# Designing an antibody Fv against a plant invertase/pectin methylesterase inhibitor

Target, an inhibitor from Trifolieae: MVSDILQNATNTLNYIQVLVSQTKDLQLQRKLSICAETYIPLVKTVLPQAIDSINQKKYGLAAYSMVYIGKEIDSCNKQFSSSPLGDRTSFLHKLLDIAAAILKQLISG

Starting Fv, with its heavy chain (HC) and light chain (LC) each numbered sequentially: VH: QVQLKESGPGLVAPSQSLSITCTVSGFDIAIAWINWVRQPPEKGLEWLGMILILDGVEYNSALKSRLSITKDNSKSQVFLKMNSLQTDDTARYYCAMVIRTRNGEYWGQGTLVTVSA VL: NIMMTQSPSSLAVSAGEKVTMSCKSSQSLLDSDNENTYLAWYQQKPGQSPKLLIYWASTRASGVPDRFTGSGSGTDFTLTINSVQTEDLAVYYCHQYLLGHTFGGGTKLEIK

Backbone model:
Amino acid sequence: MVSDILQNATNTLNYIQVLVSQTKDLQLQRKLSICAETYIPLVKTVLPQAIDSINQKKYGLAAYSMVYIGKEIDSCNKQFSSSPLGDRTSFLHKLLDIAAAILKQLISG
Amino acid sequence: QVQLKESGPGLVAPSQSLSITCTVSGFDIAIAWINWVRQPPEKGLEWLGMILILDGVEYNSALKSRLSITKDNSKSQVFLKMNSLQTDDTARYYCAMVIRTRNGEYWGQGTLVTVSA
Amino acid sequence: NIMMTQSPSSLAVSAGEKVTMSCKSSQSLLDSDNENTYLAWYQQKPGQSPKLLIYWASTRASGVPDRFTGSGSGTDFTLTINSVQTEDLAVYYCHQYLLGHTFGGGTKLEIK
Repeated sequence: MVSDILQNATNTLNYIQVLVSQTKDLQLQRKLSICAETYIPLVKTVLPQAIDSINQKKYGLAAYSMVYIGKEIDSCNKQFSSSPLGDRTSFLHKLLDIAAAILKQLISG
Repeated sequence: QVQLKESGPGLVAPSQSLSITCTVSGFDIAIAWINWVRQPPEKGLEWLGMILILDGVEYNSALKSRLSITKDNSKSQVFLKMNSLQTDDTARYYCAMVIRTRNGEYWGQGTLVTVSA
Repeated sequence: NIMMTQSPSSLAVSAGEKVTMSCKSSQSLLDSDNENTYLAWYQQKPGQSPKLLIYWASTRASGVPDRFTGSGSGTDFTLTINSVQTEDLAVYYCHQYLLGHTFGGGTKLEIK
């Protein structure tokens, strides 16, 4: 589950890189760069640490990370009235919601 | 702690090129926004350009044809090149780094560049 | 390009007095998509590099005293120093970062 989230966040970051390279619209380029600033730490640090937390059975820390990641993704989306990332963000949010629910159940078990 | 330091030639002849290096310590420039700003003696600030995350670059439209901004993430350095210098390009040249929270906006001390025959 | 006009070009006040200075842009600095206003204020003390005071028109940067207040919207912006201190001697620049980057001409503040 969280490995799928990391893969989807990585794919989204790669797509942001493609869009930045393709656009001549400076405002769009700036907004996509804000999104890259959001996604790079998520892919390189936050999600790998969440996976490590799960491996150590620290399910509360991992659940918190899922909520944190959702807020960071929202800050990228707020740059646009109609996101150029399409359904990638809503799909990633669904994965985060599912992961958070599962992790919360594991805390009580 | 974050520090920026500009290193440039000091004196340059007209029609020649300017190269300035901004060396950044204490932060990974791959995830930072680096601006170049200049200030002629006893005058105001003029933005020259900005290098974005993912290697996007934005230039002051009035100067774009003479400017090039690049970086080397592994050396933690950002480079400004300006061609076809004139005497009115005499200024103190600054690099400034913006970090996501704006709590981390950092400026170098600037380097004086004098364009004189 | 977006033009930025600051007024007055200079002023002098006594310590403890309230100071206001104006910045006007040639077009709105509001991004209707994200609802942010792309206006910043900088302070430059003699012999020093510029220092960010205010961003998003009214948000104080970390470590900036609360006597500094940014206000305004659209095209009209104000920096207010509620009770001027002697260390506030500086030139103050407004700065738009919506389309390119443009600094205003500056307002020089002197303390009598």

All structures and binding outcomes here were computed, and none was measured.

## 1. HC L54S

HC L54, in CDR-H2, packed against the target's helical residues Q17, V20 and A36. With serine there, the mutant came out far behind the parent, the best design so far, in the prediction. No reliable pose emerged. A small polar side chain probably could not cover this largely nonpolar patch.

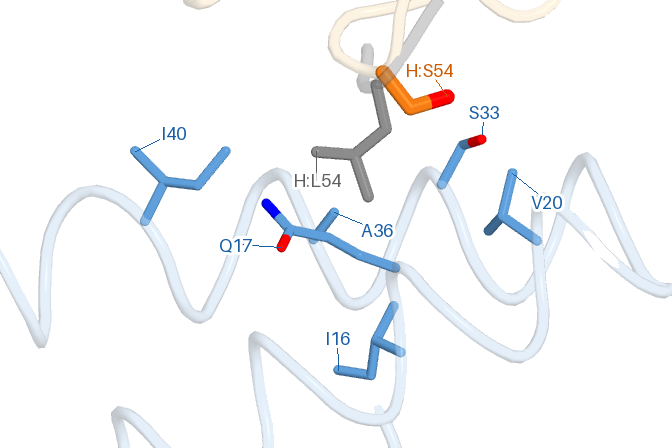
HC L54S is overlaid on the parent's pose near target Q17, V20 and A36, with the old side chain gray, the new one orange and target residues blue. Dashes in these pictures mark polar contacts in a single prediction; the description keeps to bonds found in a majority of the models.

## 2. HC I53T

HC I53 lay against target E37 and hydrogen-bonded to S33 through its backbone. The modelled interaction got stronger, and this mutant became the parent. Threonine kept the backbone bond, packed on target A36 and E37, and added a hydrogen bond to E37, while HC W33 gained one to S33. A small branched side chain with a hydroxyl likely suited the neighboring carboxylate better than pure hydrocarbon.

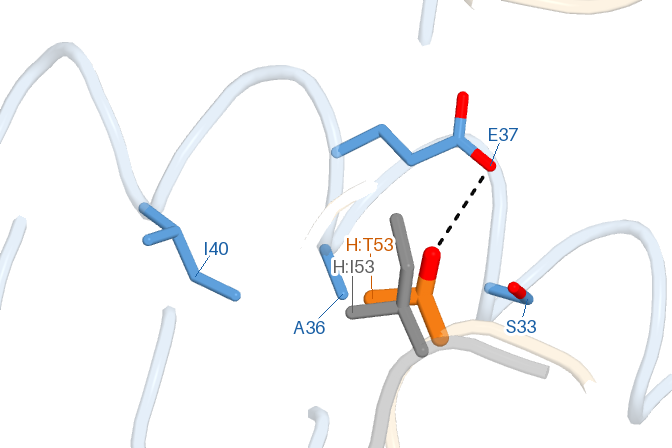
HC I53T is shown with target S33, A36, E37 and I40.

## 3. HC T53Y and HC R100Y

HC T53 touched target S33, A36 and E37. HC R100, in CDR-H3, made a backbone hydrogen bond to target E37 and a salt bridge with E72. The two tyrosines were predicted to weaken binding greatly, and the complex could not be modelled with confidence. Crowding at HC 53 or lost charge at HC 100 could have been responsible.

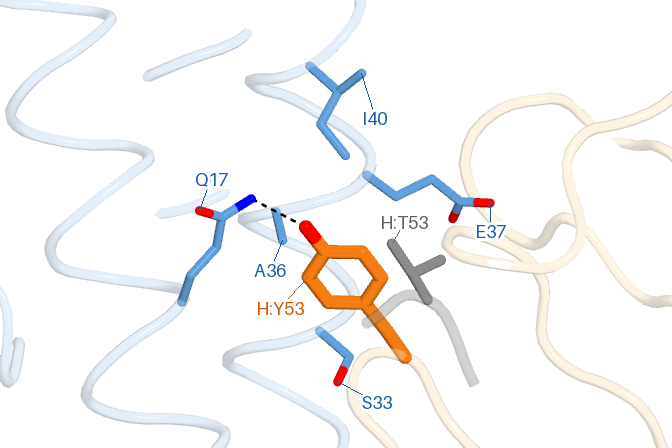
HC T53Y is shown with target S33, A36 and E37.

## 4. HC E58D

HC E58, in CDR-H2, packed on target L26 and formed a salt bridge with R30. Aspartate was inferior by the score. It still touched L26, but the salt bridge disappeared, as did the packing of HC M50 on R30. Being one methylene shorter, it probably could not bring its charge within reach.

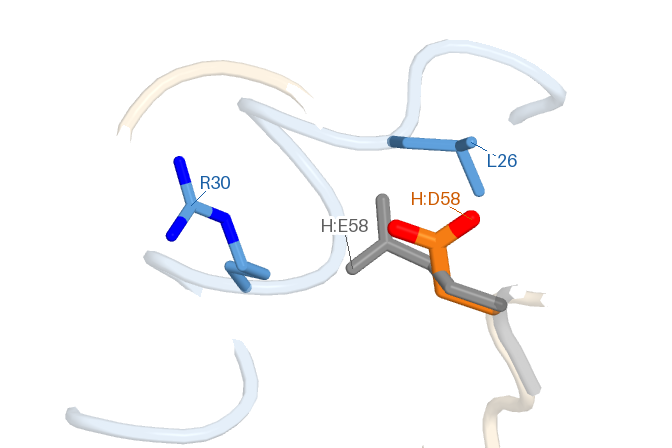
HC E58D is shown with target L26 and R30.

## 5. HC E58I and HC R100Y

HC E58 paired with target R30, and HC R100 with target E72. This mutant fell far behind in the prediction and had no dependable pose. Neither replacement could form a salt bridge, a plausible cause, though their separate effects were unresolved.

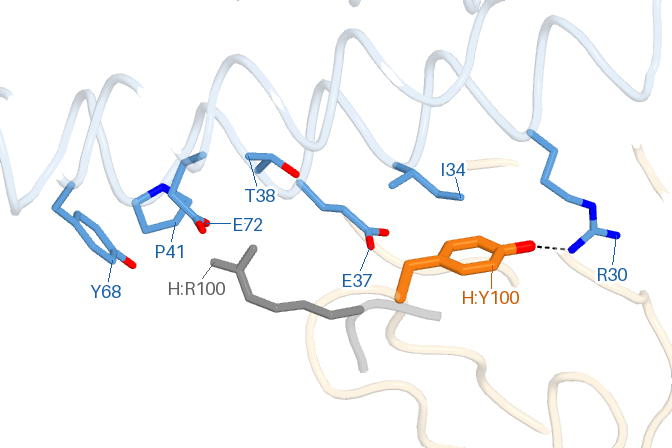
HC R100Y is shown with target I34, E37 and E72.

## 6. LC D31Q and LC G100D

LC D31, in CDR-L1, formed a salt bridge with target K31, and the backbone of LC G100, in CDR-L3, hydrogen-bonded to target R30. The modelled interaction got much weaker, leaving no trustworthy pose. Glutamine removed a charge, and aspartate may have strained a loop shaped around glycine; either could have mattered.

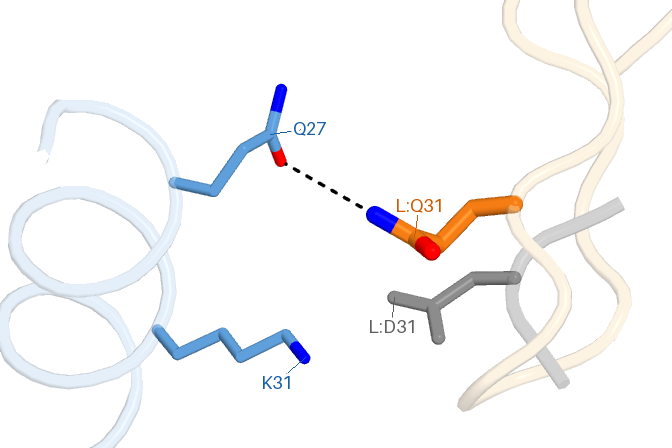
LC D31Q is shown with target Q27 and K31.

## 7. LC Y38H

LC Y38, in CDR-L1, only grazed target Q79. Histidine left predicted binding essentially unchanged, so the parent was kept. The new residue made no consistent target contact, suggesting a peripheral position. Elsewhere, HC R100 lost its salt bridge with target E72 and gained packing on I34.

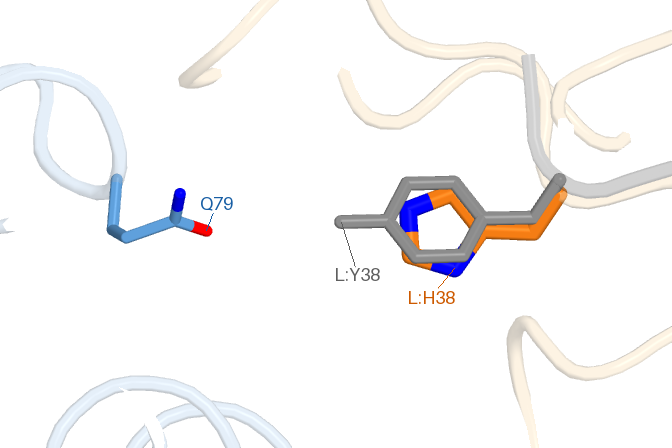
LC Y38H is shown with target Q79.

## 8. HC E58Y

HC E58 rested on target L26 and paired with R30. Tyrosine was predicted to weaken binding sharply, and no convincing pose was found. Together with the aspartate result, this suggested that the site needed both glutamate's charge and its reach, although the ring's bulk may also have interfered.

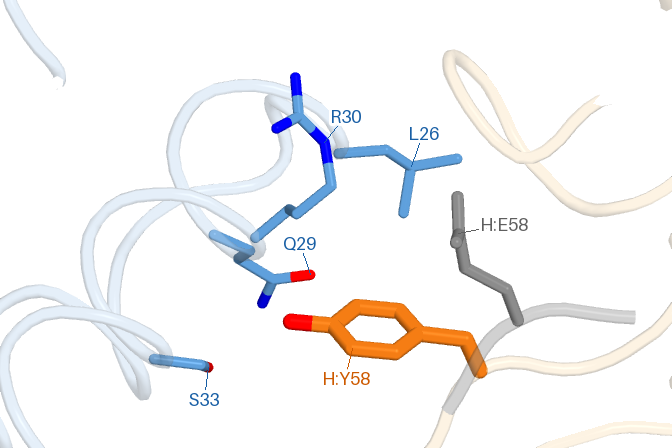
HC E58Y is shown with target L26, Q29, R30 and S33.

## 9. HC M50Y and HC V57Y

In CDR-H2, HC M50 packed on target R30, while HC V57 brushed Q29. The double mutant was far inferior by the score, and its placement on the target was uncertain. One or both rings may have crowded the space around R30.

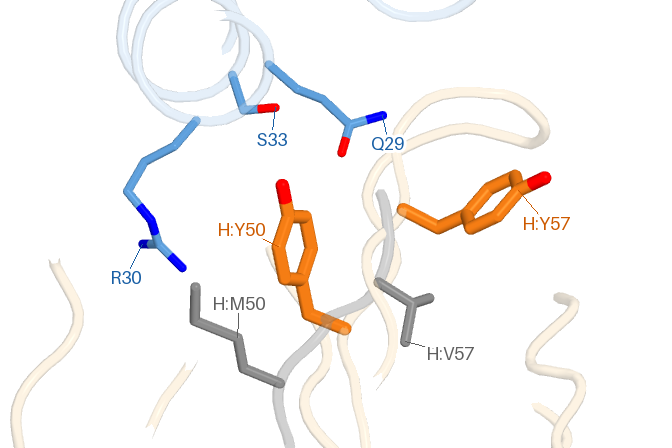
HC M50Y and HC V57Y are shown with target Q29, R30 and S33.

## 10. HC L52H

HC L52, in CDR-H2, lay against target Q29, R30 and S33. Histidine came out level in the prediction and was not adopted. It packed only on S33, so leucine's other contacts seemed dispensable.

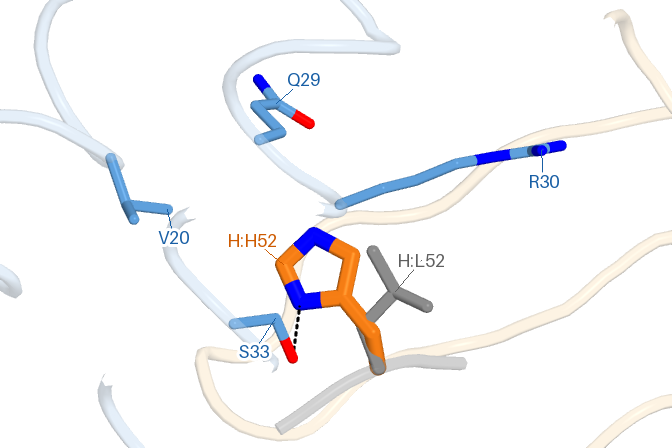
HC L52H is shown with target Q29, R30 and S33.

## 11. HC L54A

HC L54 covered target Q17, V20 and A36. With alanine, the modelled interaction became far weaker and no reliable pose remained. Since nonpolar alanine fared like polar serine, the likely problem in both was the loss of leucine's bulk.

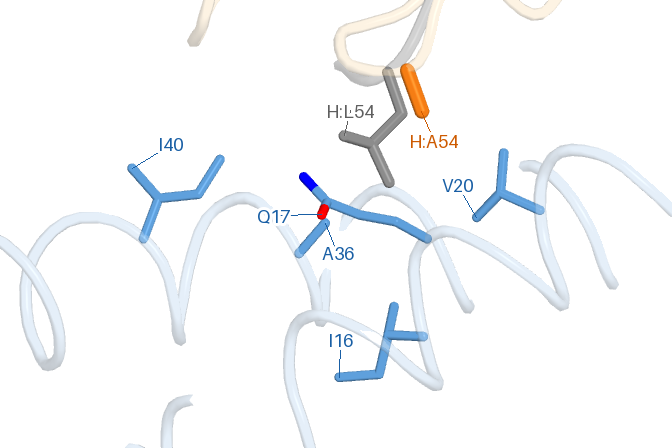
HC L54A is shown with target I16, Q17, V20 and A36.

## 12. HC G56N and LC D31W

HC G56, in CDR-H2, had marginal contact with target Q29, and LC D31 paired with target K31. The prediction put this mutant far behind, without a credible pose. Both mutants lacking LC D31 had now scored poorly, consistent with a useful salt bridge, but each carried a second change.

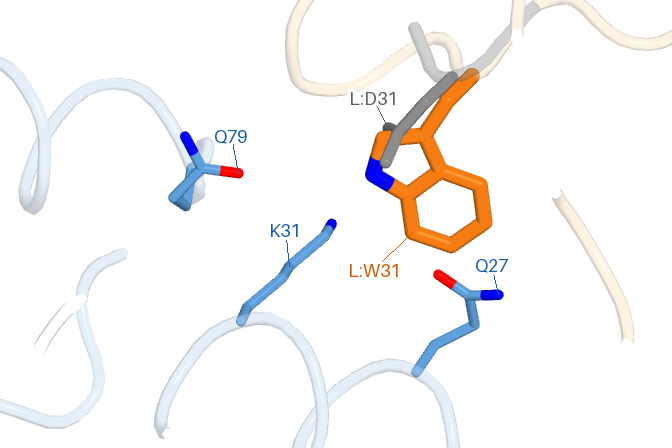
LC D31W is overlaid on the parent's pose near target Q27, K31 and Q79.

## 13. HC A30V and HC L52Y

HC A30, in CDR-H1, had no stable target contact, while HC L52 packed on target Q29, R30 and S33. The pair was predicted to weaken binding. Valine reached target I40 and tyrosine hydrogen-bonded to R30, but HC W33 lost its contacts with R30 and S33. The new ring may have disturbed its neighbors, though neither change was tested alone.

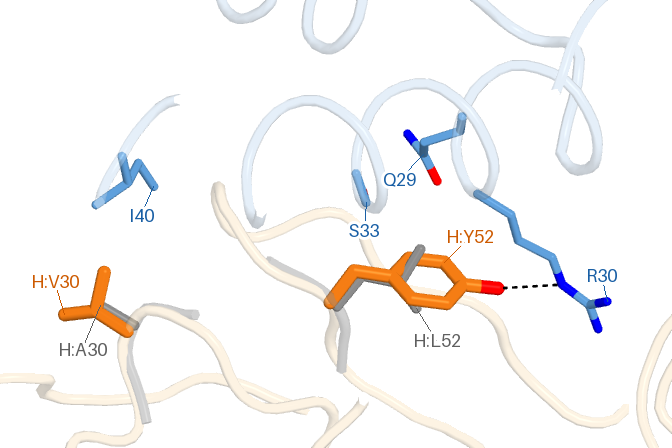
HC L52Y and HC A30V are shown with target Q29, R30, S33 and I40.

## 14. HC G56P and LC E35K

HC G56 skimmed target Q29, and LC E35, in CDR-L1, made no lasting target contact. The modelled interaction got much stronger, and both changes passed into the new parent. Proline packed on target V20 and Q29, while lysine remained without a steady partner. HC T101 gained packing on target E37, although HC W33 and HC T53 lost their hydrogen bonds to it. Proline may have extended the nonpolar contact and stiffened the loop, but the charge reversal could also have contributed.

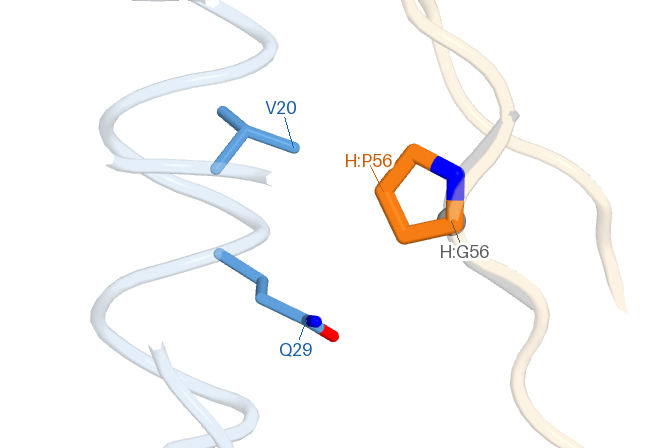
HC G56P is shown with target V20 and Q29.

## 15. HC L52Q

In this parent, HC L52 packed on target R30 and S33. Glutamine was superior by the score and was carried forward. It touched target Q29, R30 and S33 only lightly, and HC T53 lost packing on S33, so the contacts did not explain the gain.

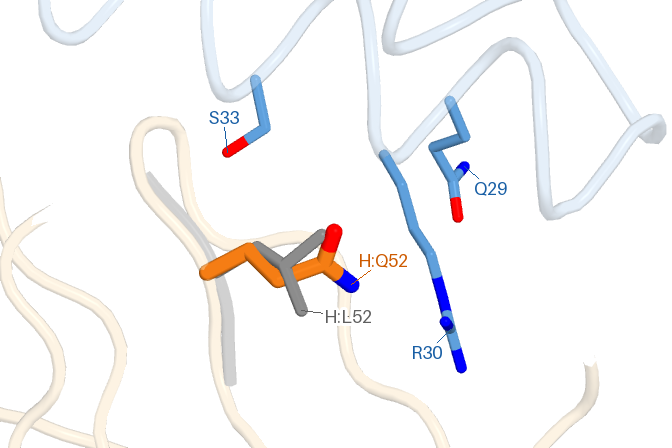
HC L52Q is shown with target Q29, R30 and S33.

## 16. HC A30E and HC W33A

HC A30 had no regular target contact. HC W33, in CDR-H1, packed on target R30, S33 and I34 and hydrogen-bonded to S33. The mutant came out ahead in the prediction, and both changes were kept. Glutamate packed on target I40 and formed a salt bridge with K44, while alanine just grazed E37. HC Q52 gained packing on target S33, and HC L54 on I16. The new charge pair may have outweighed the lost ring, or removing the ring may have let the loops settle.

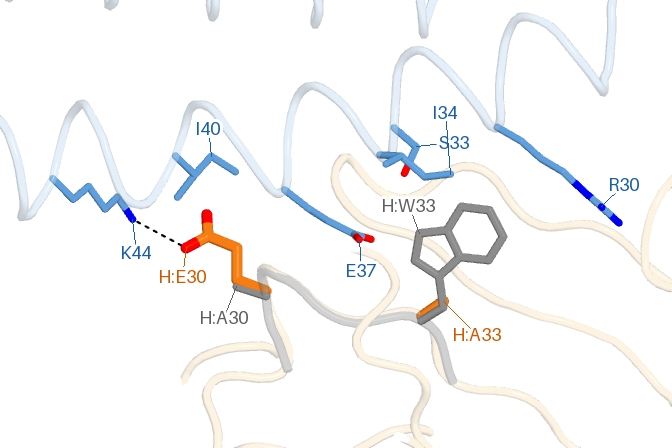
HC W33A and HC A30E are shown with target R30, S33, I34, E37, I40 and K44.

## What the target wants from a binder

The best design combined HC A30E, W33A, L52Q, I53T and G56P with LC E35K. It had a confidently modelled interface and was predicted to bind far more strongly than the starting Fv.

Final sequence: VH: QVQLKESGPGLVAPSQSLSITCTVSGFDIEIAAINWVRQPPEKGLEWLGMIQTLDPVEYNSALKSRLSITKDNSKSQVFLKMNSLQTDDTARYYCAMVIRTRNGEYWGQGTLVTVSA VL: NIMMTQSPSSLAVSAGEKVTMSCKSSQSLLDSDNKNTYLAWYQQKPGQSPKLLIYWASTRASGVPDRFTGSGSGTDFTLTINSVQTEDLAVYYCHQYLLGHTFGGGTKLEIK

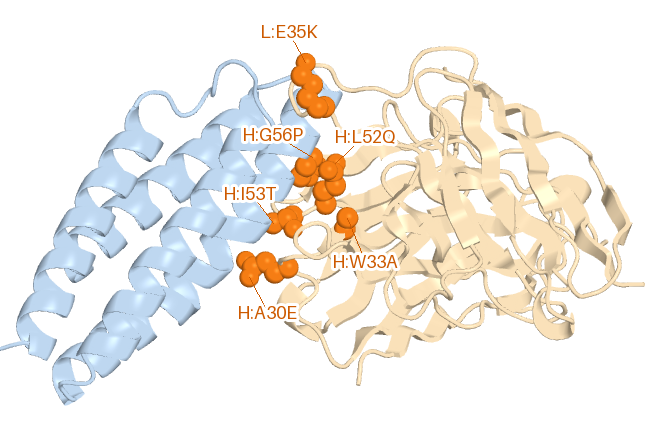
The final complex is shown with the target pale blue, the binder pale orange and the changed side chains as orange spheres.

The predictions favored a binder that gripped the target's helical face, led by CDR-H2. Single changes supported a leucine-sized nonpolar side chain at HC 54 over target V20 and A36, glutamate at HC 58 to reach R30, and threonine at HC 53 beside E37. Glutamine was preferred at HC 52, for unclear reasons.

Proline at HC 56, lysine at LC 35, glutamate at HC 30 and alanine at HC 33 were favored only as members of pairs. The final model also placed the acids LC D31 and LC D33 against target K31, HC R100 against target E37, and the CDR-L3 backbone against target R30.

The predictions argued against shrinking HC 54, and against shortening or neutralizing HC 58. Less certainly, they also disfavored removing the charges at LC 31 and HC 100, or adding tyrosines to CDR-H2.